# Mutations in an antibody Fv designed against ribosomal protein uL29

The target was large ribosomal subunit protein uL29 from Acidovorax sp.: MTKSAELRQKDVAGLEAEIKSLQKAHFGLRMQKATQQLGNTATLKATRRDIARAKTILAEKQAAK

The starting Fv, numbered sequentially along each chain, was: VH: EVQLVESGGGLVQPGRSLRLSCAASGFTYDDTYTHWARQVPGKGLEWVSGIFSSSIFAEYADSVKGRFAMSRDNAKNSLYLEMNSLRTEDTALYYCAKIYFKETPDGVYYSSVWGQGTTVTVSS VL: DIQMTQSPSSLSASVGDRVTITCRASQSIFGFWSWYQQKPGKAPKLLINSVSSLQSGVPPWFSGSGSGTDFTLTISSLQPEDFATYYCQQLSYGSATFGQGTKVEIK

Here is the predicted structure of the unmutated complex.
């Protein structure tokens, strides 16, 4: 199941929880980069994209109601 | 240059409500954290609430949870603090502040911009 | 809420003195540490972000250090313009709490 397909199975509350979890993870990665502890910065970019995807799907679900 | 202007302060009775505004002008980065801080004259700074630009949820200090709510109006480039069930201990100068994050190959930096504050007085 | 304990609450010093202000968090911070300067009637000014990074225009006699729960602001040679109140701030995902402040006064 694709990442988008998994997200689309969630209800609004589930998507909001997922977005919050991703944003917290993203903040942690920034802190690691700021302290020179992040070895692979590709994860930072990937997490940013995951947040954008989840927000788009949330907006679609809210508009369908 | 980014400027922040707070407004909406005033004198209100305990138990009433007030809505503060924070209007941003000038060039703004889209990767920010905006927070409210308050200060009783001659006392220290206290964080009240804040929201990341990427977030759909605000966070609140324990002292104001359930009473205060943040909202935004993107058309006006403004953030609001709705303060309900006000108490005398909420009396303070309220600052709006933004932290701007900048990611570079060498690390993550940020800068901070503050408004001049708006005074809230809660008194009978 | 994460509590930030700053010490001392005030100090008196002479121009040229070395001043050290400490800040301790009630628990480990997964986030950023900053130091602010505030003069009477003015909004706070960011001095140091990310533990030790000086903001542009901040004099080189300011420095920051620390790890875990303990963080320090040092003014290696206090100047007349440095008499002010200093605050530490932690910025984590769920909060952005301040220490209670340290007032630095002329002796």
């Amino acid at each position: 199941m694709t990442k988008s397909a998994e997200l689309r199975q969630k209800d609004v509350a589930g998507l909001e929880a997922e977005i919050k979890s991703l944003q917290k993870a993203h903040f942690g990665l920034r802190m690691q980069k700021a302290t020179q502890q992040l070895g692979n910065t590709a994860t930072l970019k990937a997490t940013r994209r995951d947040i954008a995807r989840a927000k788009t799907i949330l907006a679609e679900k809210q508009a369908a109601k | 240059e980014v400027q922040l202007v707070e407004s909406g302060g005033g004198l209100v009775q305990p138990g009433r409500s007030l809505r503060l505004s924070c209007a941003a002008s000038g060039f703004t980065y889209d990767d920010t954290y905006t927070h409210w801080a308050r200060q009783v004259p001659g006392k220290g700074l206290e964080w009240v609430s804040g929201i990341f630009s990427s977030s759909i949820f605000a966070e609140y200090a324990d002292s104001v949870k359930g009473r205060f709510a943040m909202s935004r109006d993107n058309a006006k480039n403004s953030l609001y603090l709705e303060m309900n069930s006000l108490r005398t201990e909420d009396t303070a100068l309220y600052y709006c502040a933004k932290i701007y994050f900048k990611e570079t190959p060498d690390g993550v930096y940020y800068s901070s911009v503050w408004g001049q504050g708006t005074t809230v007085t809660v008194s009978s | 809420d994460i509590q930030m304990t700053q010490s001392p609450s005030s100090l008196s010093a002479s121009v040229g003195d070395r001043v050290t202000i400490t800040c301790r968090a009630s628990q480990s911070i997964f986030g950023f540490w900053s130091w602010y300067q505030q003069k009477p009637g003015k909004a706070p000014k960011l001095l140091i972000n990310s533990v030790s990074s000086l903001q542009s225009g901040v004099p080189p006699w300011f420095s920051g250090s620390g790890s875990g729960t303990d963080f320090t602001l040092t003014i290696s040679s206090l100047q007349p313009e440095d008499f002010a109140t200093y605050y530490c701030q932690q910025l984590s995902y769920g909060s952005a709490t301040f220490g209670q402040g340290t007032k630095v006064e002329i002796k």

All structures and binding effects described here were computed and would need confirmation by experiment.

1. Glutamate in place of heavy-chain Ser55, with phenylalanine in place of light-chain Tyr93, was evaluated for its effect on binding, and the prediction was unfavorable. Neither this candidate nor the starting design could be placed reliably on the target, so no contacts explained the difference. The starting design remained the template.

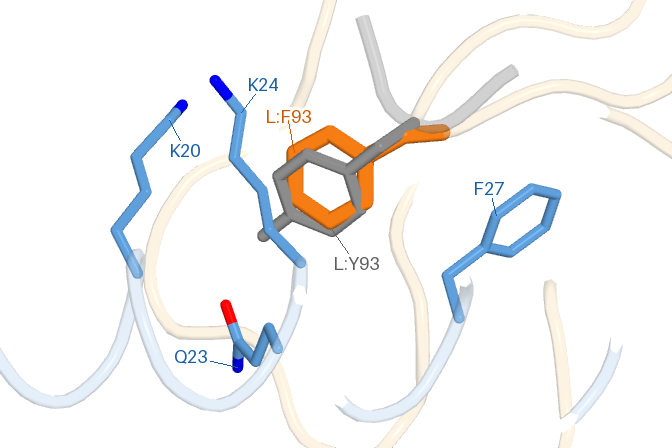
Phenylalanine in place of light-chain Tyr93 near target Lys20, Gln23, Lys24 and Phe27, with the old side chain gray, the new one orange and target residues blue. The close-ups each come from a single predicted structure, whose polar contacts are dashed; only those that persist from model to model count as bonds in the text.

2. The candidate with glutamine in place of both heavy-chain Phe57 and light-chain Tyr93 was predicted to be less able to bind. Two aromatic rings gave way to flexible polar side chains, but the binding geometry stayed uncertain and the cause could not be traced.

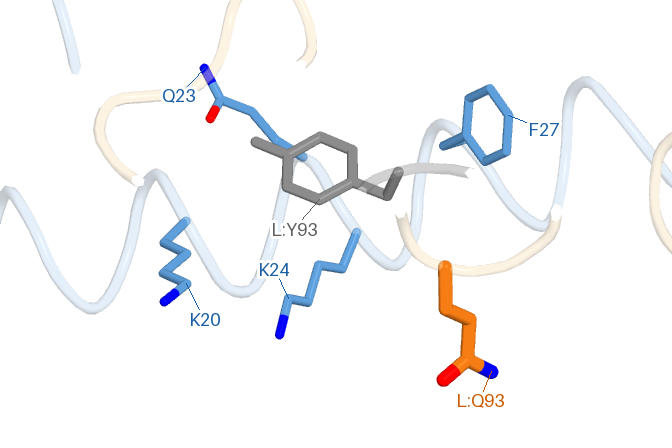
Glutamine in place of light-chain Tyr93, with target Lys20, Gln23, Lys24 and Phe27.

3. When proline in place of heavy-chain Glu59 and tyrosine in place of heavy-chain Phe101 were introduced, modelled binding was weakened. These mutations removed a charge from CDR-H2 and added a hydroxyl to CDR-H3. Again, there was no dependable model of the complex to interpret.

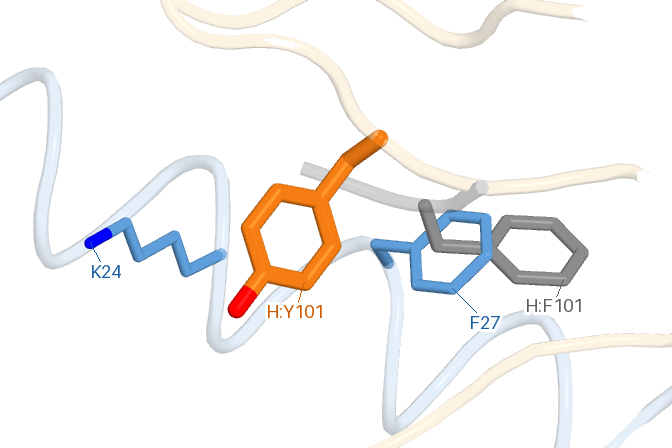
Tyrosine in place of heavy-chain Phe101 near target Lys24 and Phe27, with the earlier binder laid onto the candidate's pose.

4. Isoleucine in place of light-chain Phe30, with phenylalanine in place of light-chain Tyr93, received a favorable binding prediction. A defined pose emerged, in which Phe93 of CDR-L3 lay against target Lys20, Gln23, Lys24 and Phe27, while Ile30 of CDR-L1 grazed target Phe27 and Gly28. A nonpolar ring plausibly suited the target's aromatic ring and the hydrocarbon stems of its lysines. Phe93 had not sufficed alongside Glu55 in candidate 1, however, and neither mutation was tested alone. This candidate became the template.

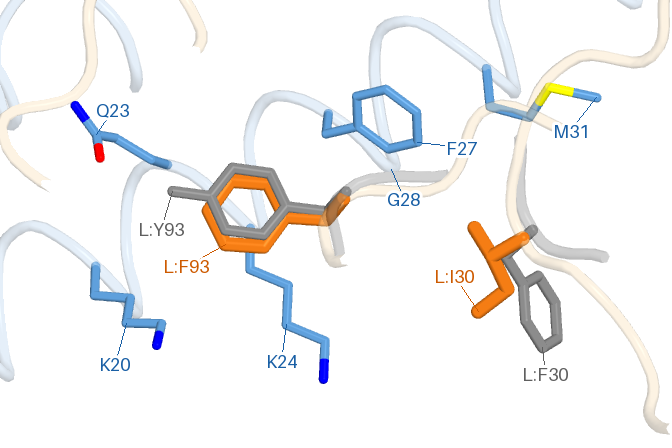
Isoleucine in place of light-chain Phe30 and phenylalanine in place of light-chain Tyr93, with target Lys20, Gln23, Lys24, Phe27, Gly28 and Met31.

5. The candidate with serine in place of heavy-chain Asp31 and tyrosine in place of heavy-chain Phe57 was expected to be far less able to bind. In the template, Asp31 of CDR-H1 formed a salt bridge with target Arg30, and Phe57 rested against target Glu16 and Lys20. The candidate had no reliable pose. Losing the charge pair was a plausible cause, although the added hydroxyl may have contributed.

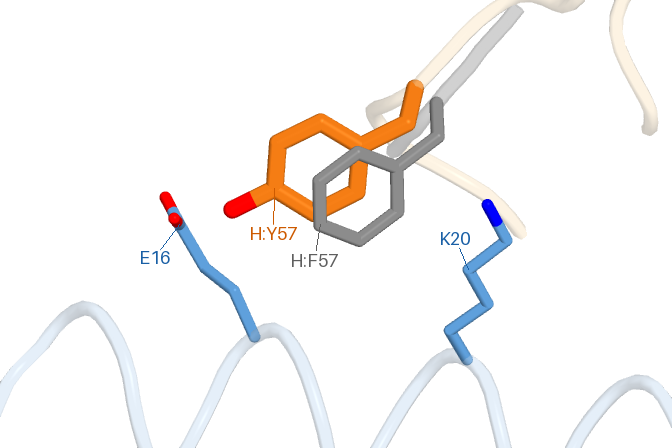
Tyrosine in place of heavy-chain Phe57 near target Glu16 and Lys20, with the candidate laid onto the template's pose.

6. With leucine in place of heavy-chain Phe52 and asparagine in place of heavy-chain Ile56, predicted binding was weakened. Phe52 had contacted target Phe27, and Ile56 had lain against target Glu16 and Ile19. The pose became uncertain, perhaps because CDR-H2 lost both an aromatic partner for Phe27 and some nonpolar surface.

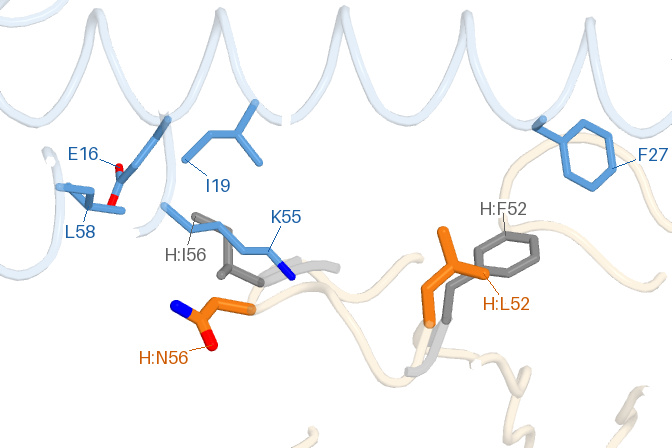
Leucine in place of heavy-chain Phe52 and asparagine in place of heavy-chain Ile56, laid onto the template's pose near target Glu16, Ile19 and Phe27.

7. Leucine in place of heavy-chain Phe52, with tyrosine in place of light-chain Phe93, was evaluated, and the computed effect was unfavorable. Both phenylalanines had contacted target Phe27, and no clear pose survived their replacement. This suggested that Phe27 favored nonpolar rings around it, although the two effects could not be separated.

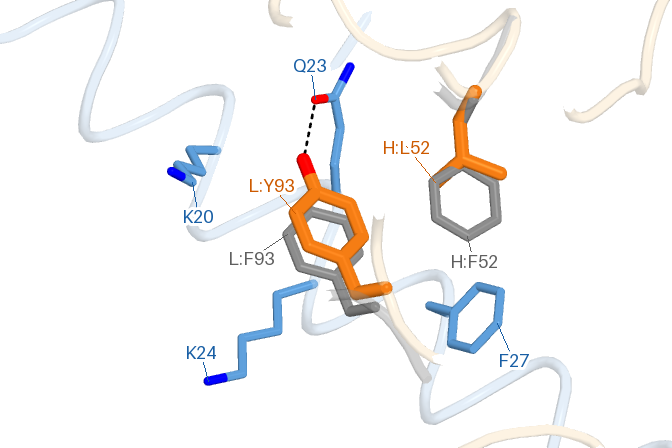
Leucine in place of heavy-chain Phe52 and tyrosine in place of light-chain Phe93, with target Lys20, Gln23, Lys24 and Phe27.

8. The candidate with tyrosine in place of heavy-chain Phe101 and serine in place of heavy-chain Gly107 was predicted to be much less able to bind. Phe101 had leaned on target Arg30, while Gly107 only brushed target Lys33. The candidate could not be positioned with confidence. Tyr101 had also appeared in candidate 3, hinting that its hydroxyl was poorly tolerated.

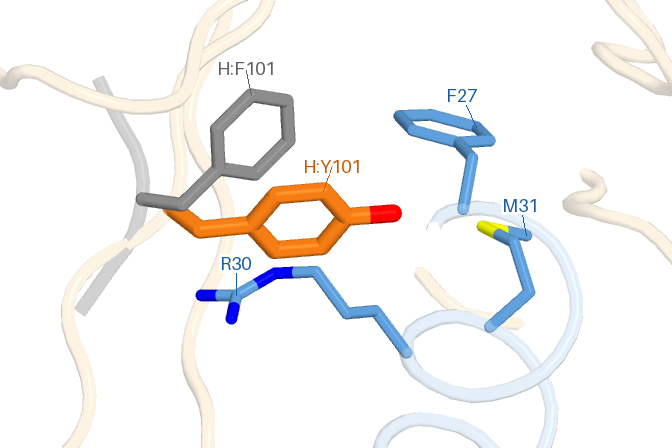
Tyrosine in place of heavy-chain Phe101, with target Phe27, Arg30 and Met31.

9. When aspartate in place of heavy-chain Glu103 and threonine in place of heavy-chain Gly107 were introduced, modelled binding was improved. The shorter acid kept the salt bridges to target Arg30 and Lys33 but lost the one to Arg48. Thr107 lightly touched target Ala34 as well as Lys33. Heavy-chain Ser55 lost its hydrogen bond to target Gln23, and heavy-chain Ile56 left target Ile19. These contacts did not explain the gain, which might have reflected a less flexible CDR-H3. Both mutations were carried into the template.

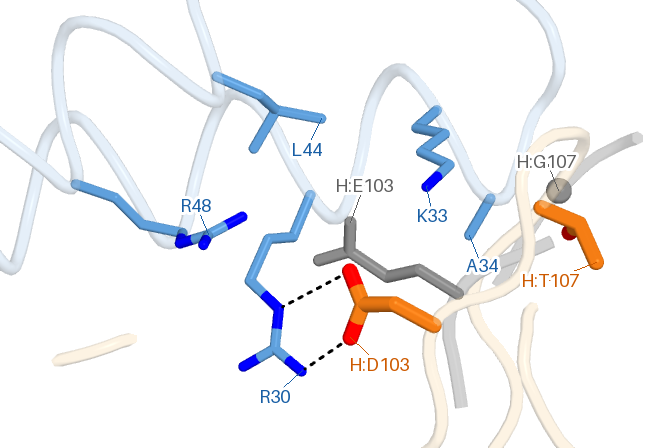
Aspartate in place of heavy-chain Glu103 and threonine in place of heavy-chain Gly107, with target Arg30, Lys33, Ala34 and Arg48.

10. Glycine in place of heavy-chain Thr107, with alanine in place of light-chain Phe32, drew an unfavorable binding prediction. Phe32 had covered target Phe27, Arg30, Met31 and Ala34, whereas alanine only skimmed Phe27 and Met31. Heavy-chain Val108 also parted from target Lys33, and light-chain Phe93 from target Lys20. Glycine kept threonine's marginal contacts, so removing the ring from this largely hydrophobic patch seemed the likelier cause.

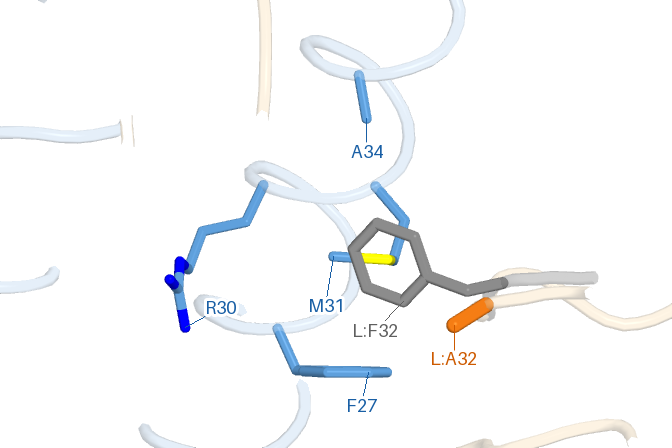
Alanine in place of light-chain Phe32, with target Phe27, Arg30, Met31 and Ala34.

11. The candidate with tryptophan in place of heavy-chain Glu59 and methionine in place of heavy-chain Thr107 was expected to be far less able to bind. Glu59 had formed a salt bridge with target Lys20, but tryptophan found no stable partner. Met107 grazed target Lys33 and no longer reached Ala34. Heavy-chain Asp103 gained a salt bridge to target Arg48, which apparently did not compensate.

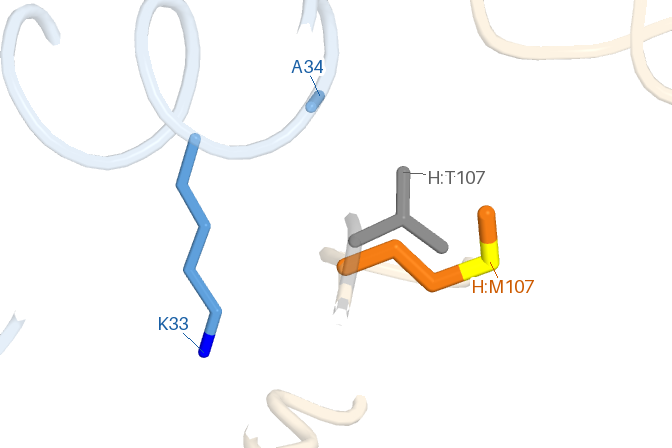
Methionine in place of heavy-chain Thr107, with target Lys33 and Ala34.

12. With tyrosine in place of heavy-chain Ser54 and aspartate in place of light-chain Gly94, predicted binding was improved. Tyr54 kept the backbone hydrogen bond to target Gln23 and added packing against that residue, while the bond to target Lys55 was lost. Gly94 had made no lasting contact, but Asp94 formed a salt bridge with target Lys24. Heavy-chain Phe57 also regained contact with target Lys20. Both the ring and the complementary charge may have helped, and this candidate became the template.

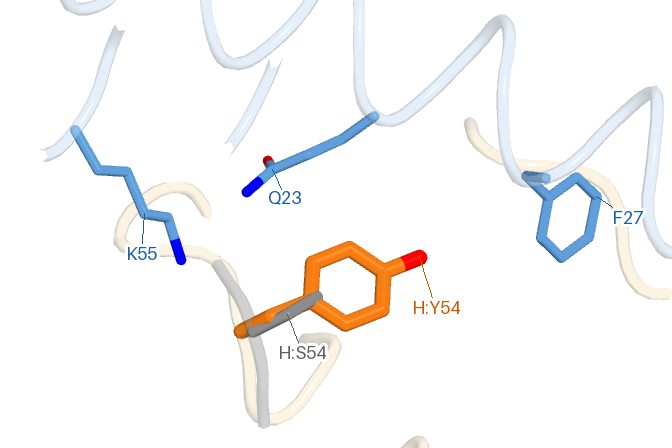
Tyrosine in place of heavy-chain Ser54, with target Gln23, Phe27 and Lys55.

13. Isoleucine in place of heavy-chain Tyr54, with valine in place of heavy-chain Ile56, was evaluated, and the computed effect was unfavorable. Ile54 preserved the hydrogen bond and packing at target Gln23, but the shorter Val56 no longer held contact with target Glu16. Heavy-chain Phe57 and light-chain Phe93 both lost target Lys20, suggesting that this end of the interface had loosened.

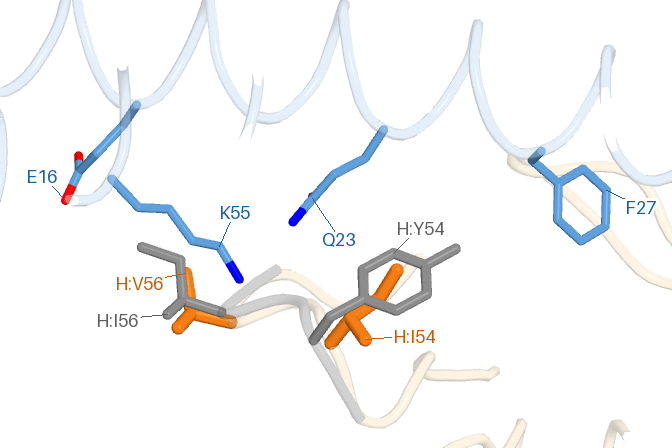
Isoleucine in place of heavy-chain Tyr54 and valine in place of heavy-chain Ile56, with target Glu16, Gln23, Phe27 and Lys55.

14. The candidate with serine in place of light-chain Gly31 and aspartate in place of light-chain Phe93 was predicted to be much less able to bind. Ser31 kept glycine's faint contacts with target Phe27 and Met31. Asp93 still met Phe27 but lost the packing on target Lys20, Gln23 and Lys24, and it took over the Lys24 salt bridge from light-chain Asp94. The ring was thus apparently traded for a redundant charge. Heavy-chain Ile56 also left target Glu16, and new heavy-chain contacts with target Gln23, His26 and Arg48 did not rescue the candidate.

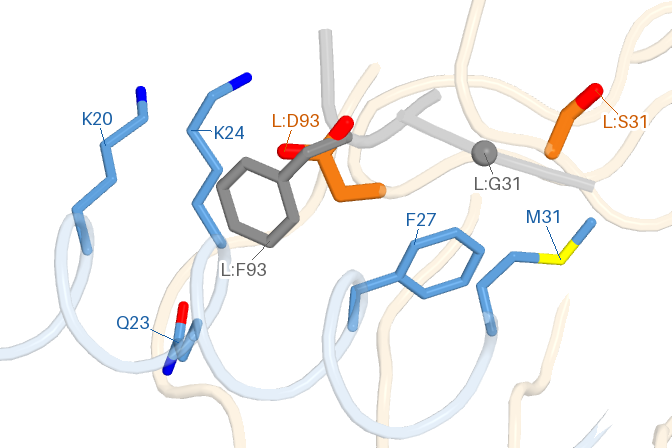
Serine in place of light-chain Gly31 and aspartate in place of light-chain Phe93, with target Lys20, Gln23, Lys24, Phe27 and Met31.

15. When isoleucine in place of heavy-chain Tyr54 and alanine in place of heavy-chain Pro105 were introduced, modelled binding was greatly weakened. Ile54 retained target Gln23, adding a backbone hydrogen bond to Lys55 and packing on His26. Ala105 brushed target Thr41 as well as Lys33, and heavy-chain Ile56 regained target Ile19. However, heavy-chain Asp103 lost its salt bridge to Lys33. Proline may have held CDR-H3 in shape for that pairing, although Ile54 could not be excluded as a cause.

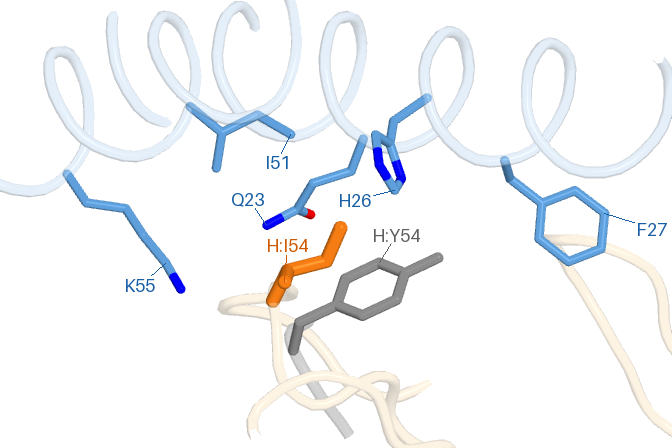
Isoleucine in place of heavy-chain Tyr54, with target Gln23, His26, Phe27 and Lys55.

16. Glutamate in place of both heavy-chain Asp103 and light-chain Phe93 received a strongly unfavorable binding prediction. Asp103 had paired with target Arg30 and Lys33, and Phe93 had spanned the patch from target Lys20 to Phe27. No trustworthy pose remained. Because Glu103 had supported a pose earlier, exchanging the ring for an acid was the more probable cause, consistent with candidate 14.

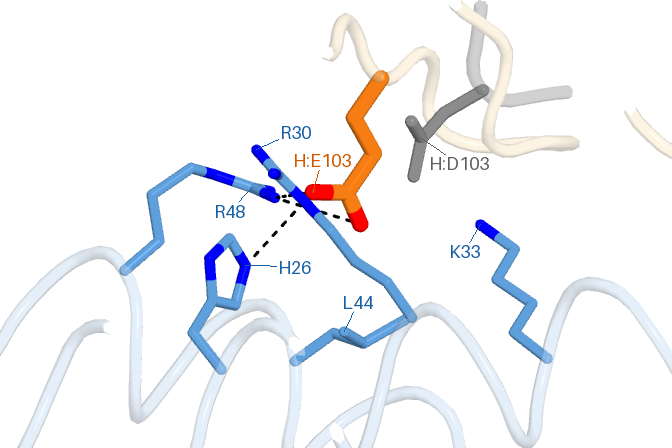
Glutamate in place of heavy-chain Asp103, with target Arg30, Lys33 and Arg48.

17. The candidate with alanine in place of light-chain Gly31 and tyrosine in place of light-chain Phe32 was expected to be about as able to bind as the template. Tyr32 reproduced the packing on target Phe27, Met31 and Ala34, while Ala31 kept a faint contact with Met31 but not Phe27. Retaining the ring appeared sufficient here, and the template was left unchanged.

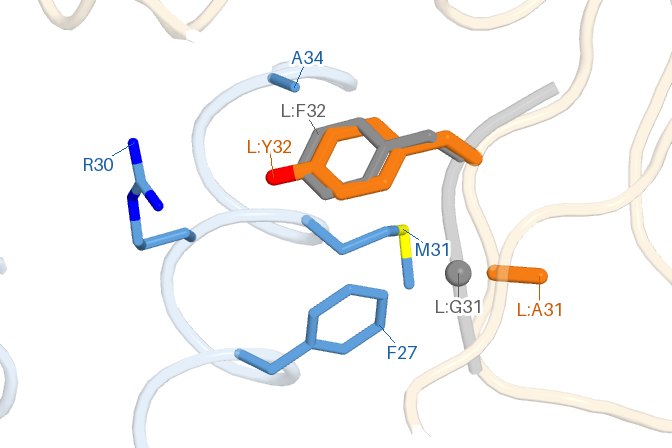
Alanine in place of light-chain Gly31 and tyrosine in place of light-chain Phe32, with target Phe27, Met31 and Ala34.

18. With leucine in place of heavy-chain Tyr54 and tryptophan in place of light-chain Gly31, predicted binding was greatly weakened. Leu54 made backbone hydrogen bonds to target Gln23 and Lys55, but its packing moved from Gln23 to Ile51. Trp31 only grazed target Met31, and light-chain Asp94 lost its salt bridge to target Lys24. The heavy chain gained contacts with target Ile19, Gln23 and Arg48, so the bulky tryptophan or the loss of tyrosine may have shifted the Fv.

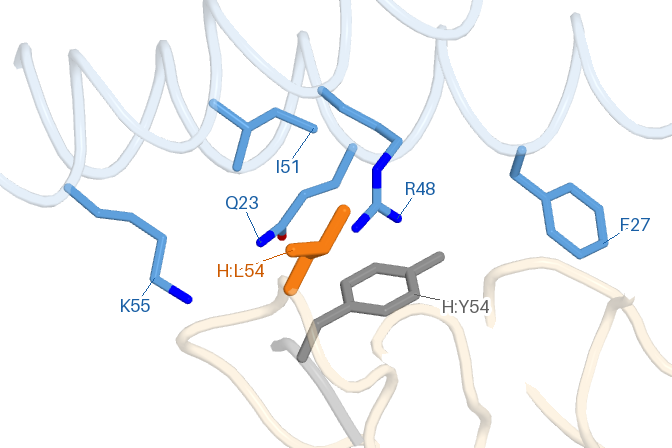
Leucine in place of heavy-chain Tyr54, with target Gln23, Arg48, Ile51 and Lys55.

Candidate 12 was the best design overall, carrying heavy-chain Tyr54, Asp103 and Thr107 and light-chain Ile30, Phe93 and Asp94. It was predicted to bind far better than the starting design, with moderate confidence in the modelled interface.

Its sequence was: VH: EVQLVESGGGLVQPGRSLRLSCAASGFTYDDTYTHWARQVPGKGLEWVSGIFSYSIFAEYADSVKGRFAMSRDNAKNSLYLEMNSLRTEDTALYYCAKIYFKDTPDTVYYSSVWGQGTTVTVSS VL: DIQMTQSPSSLSASVGDRVTITCRASQSIIGFWSWYQQKPGKAPKLLINSVSSLQSGVPPWFSGSGSGTDFTLTISSLQPEDFATYYCQQLSFDSATFGQGTKVEIK

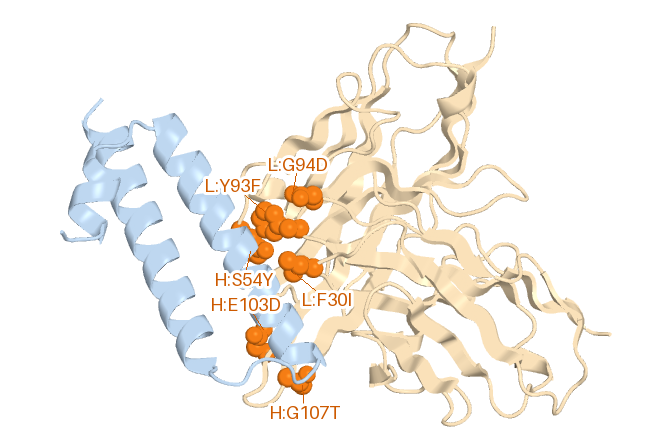
The final complex, with the target pale blue, the binder pale orange and side chains that differ from the starting design as orange spheres.

Although mutations were only tested in pairs, the predictions favored a nonpolar center flanked by acids on the target's helical surface from Glu16 to Ala34. Target Phe27 was surrounded by the rings of heavy-chain Phe52 and light-chain Phe32 and Phe93, with light-chain Ile30 against target Met31. Tyrosine was tolerated at light-chain position 32. Acids were favored opposite the target's basic residues: heavy-chain Glu59 at Lys20, light-chain Asp94 at Lys24, heavy-chain Asp31 at Arg30, and heavy-chain Asp103 at Arg30 and Lys33.

Further heavy-chain support came from Tyr54 at target Gln23, hydrophobic Ile56 and Phe57 at target Glu16, Phe101 and Val108 at target Arg30, and a backbone hydrogen bond from Thr104 to target Lys33.

The predictions disfavored candidates that shrank the central rings, put an acid at light-chain position 93, neutralized heavy-chain Asp31 or Glu59, or replaced heavy-chain Tyr54, Phe101 or Pro105. Tryptophan at light-chain position 31 was also suspect. Added contacts with target Arg48 or Lys55 did not appear to make up for losses on the main helical face.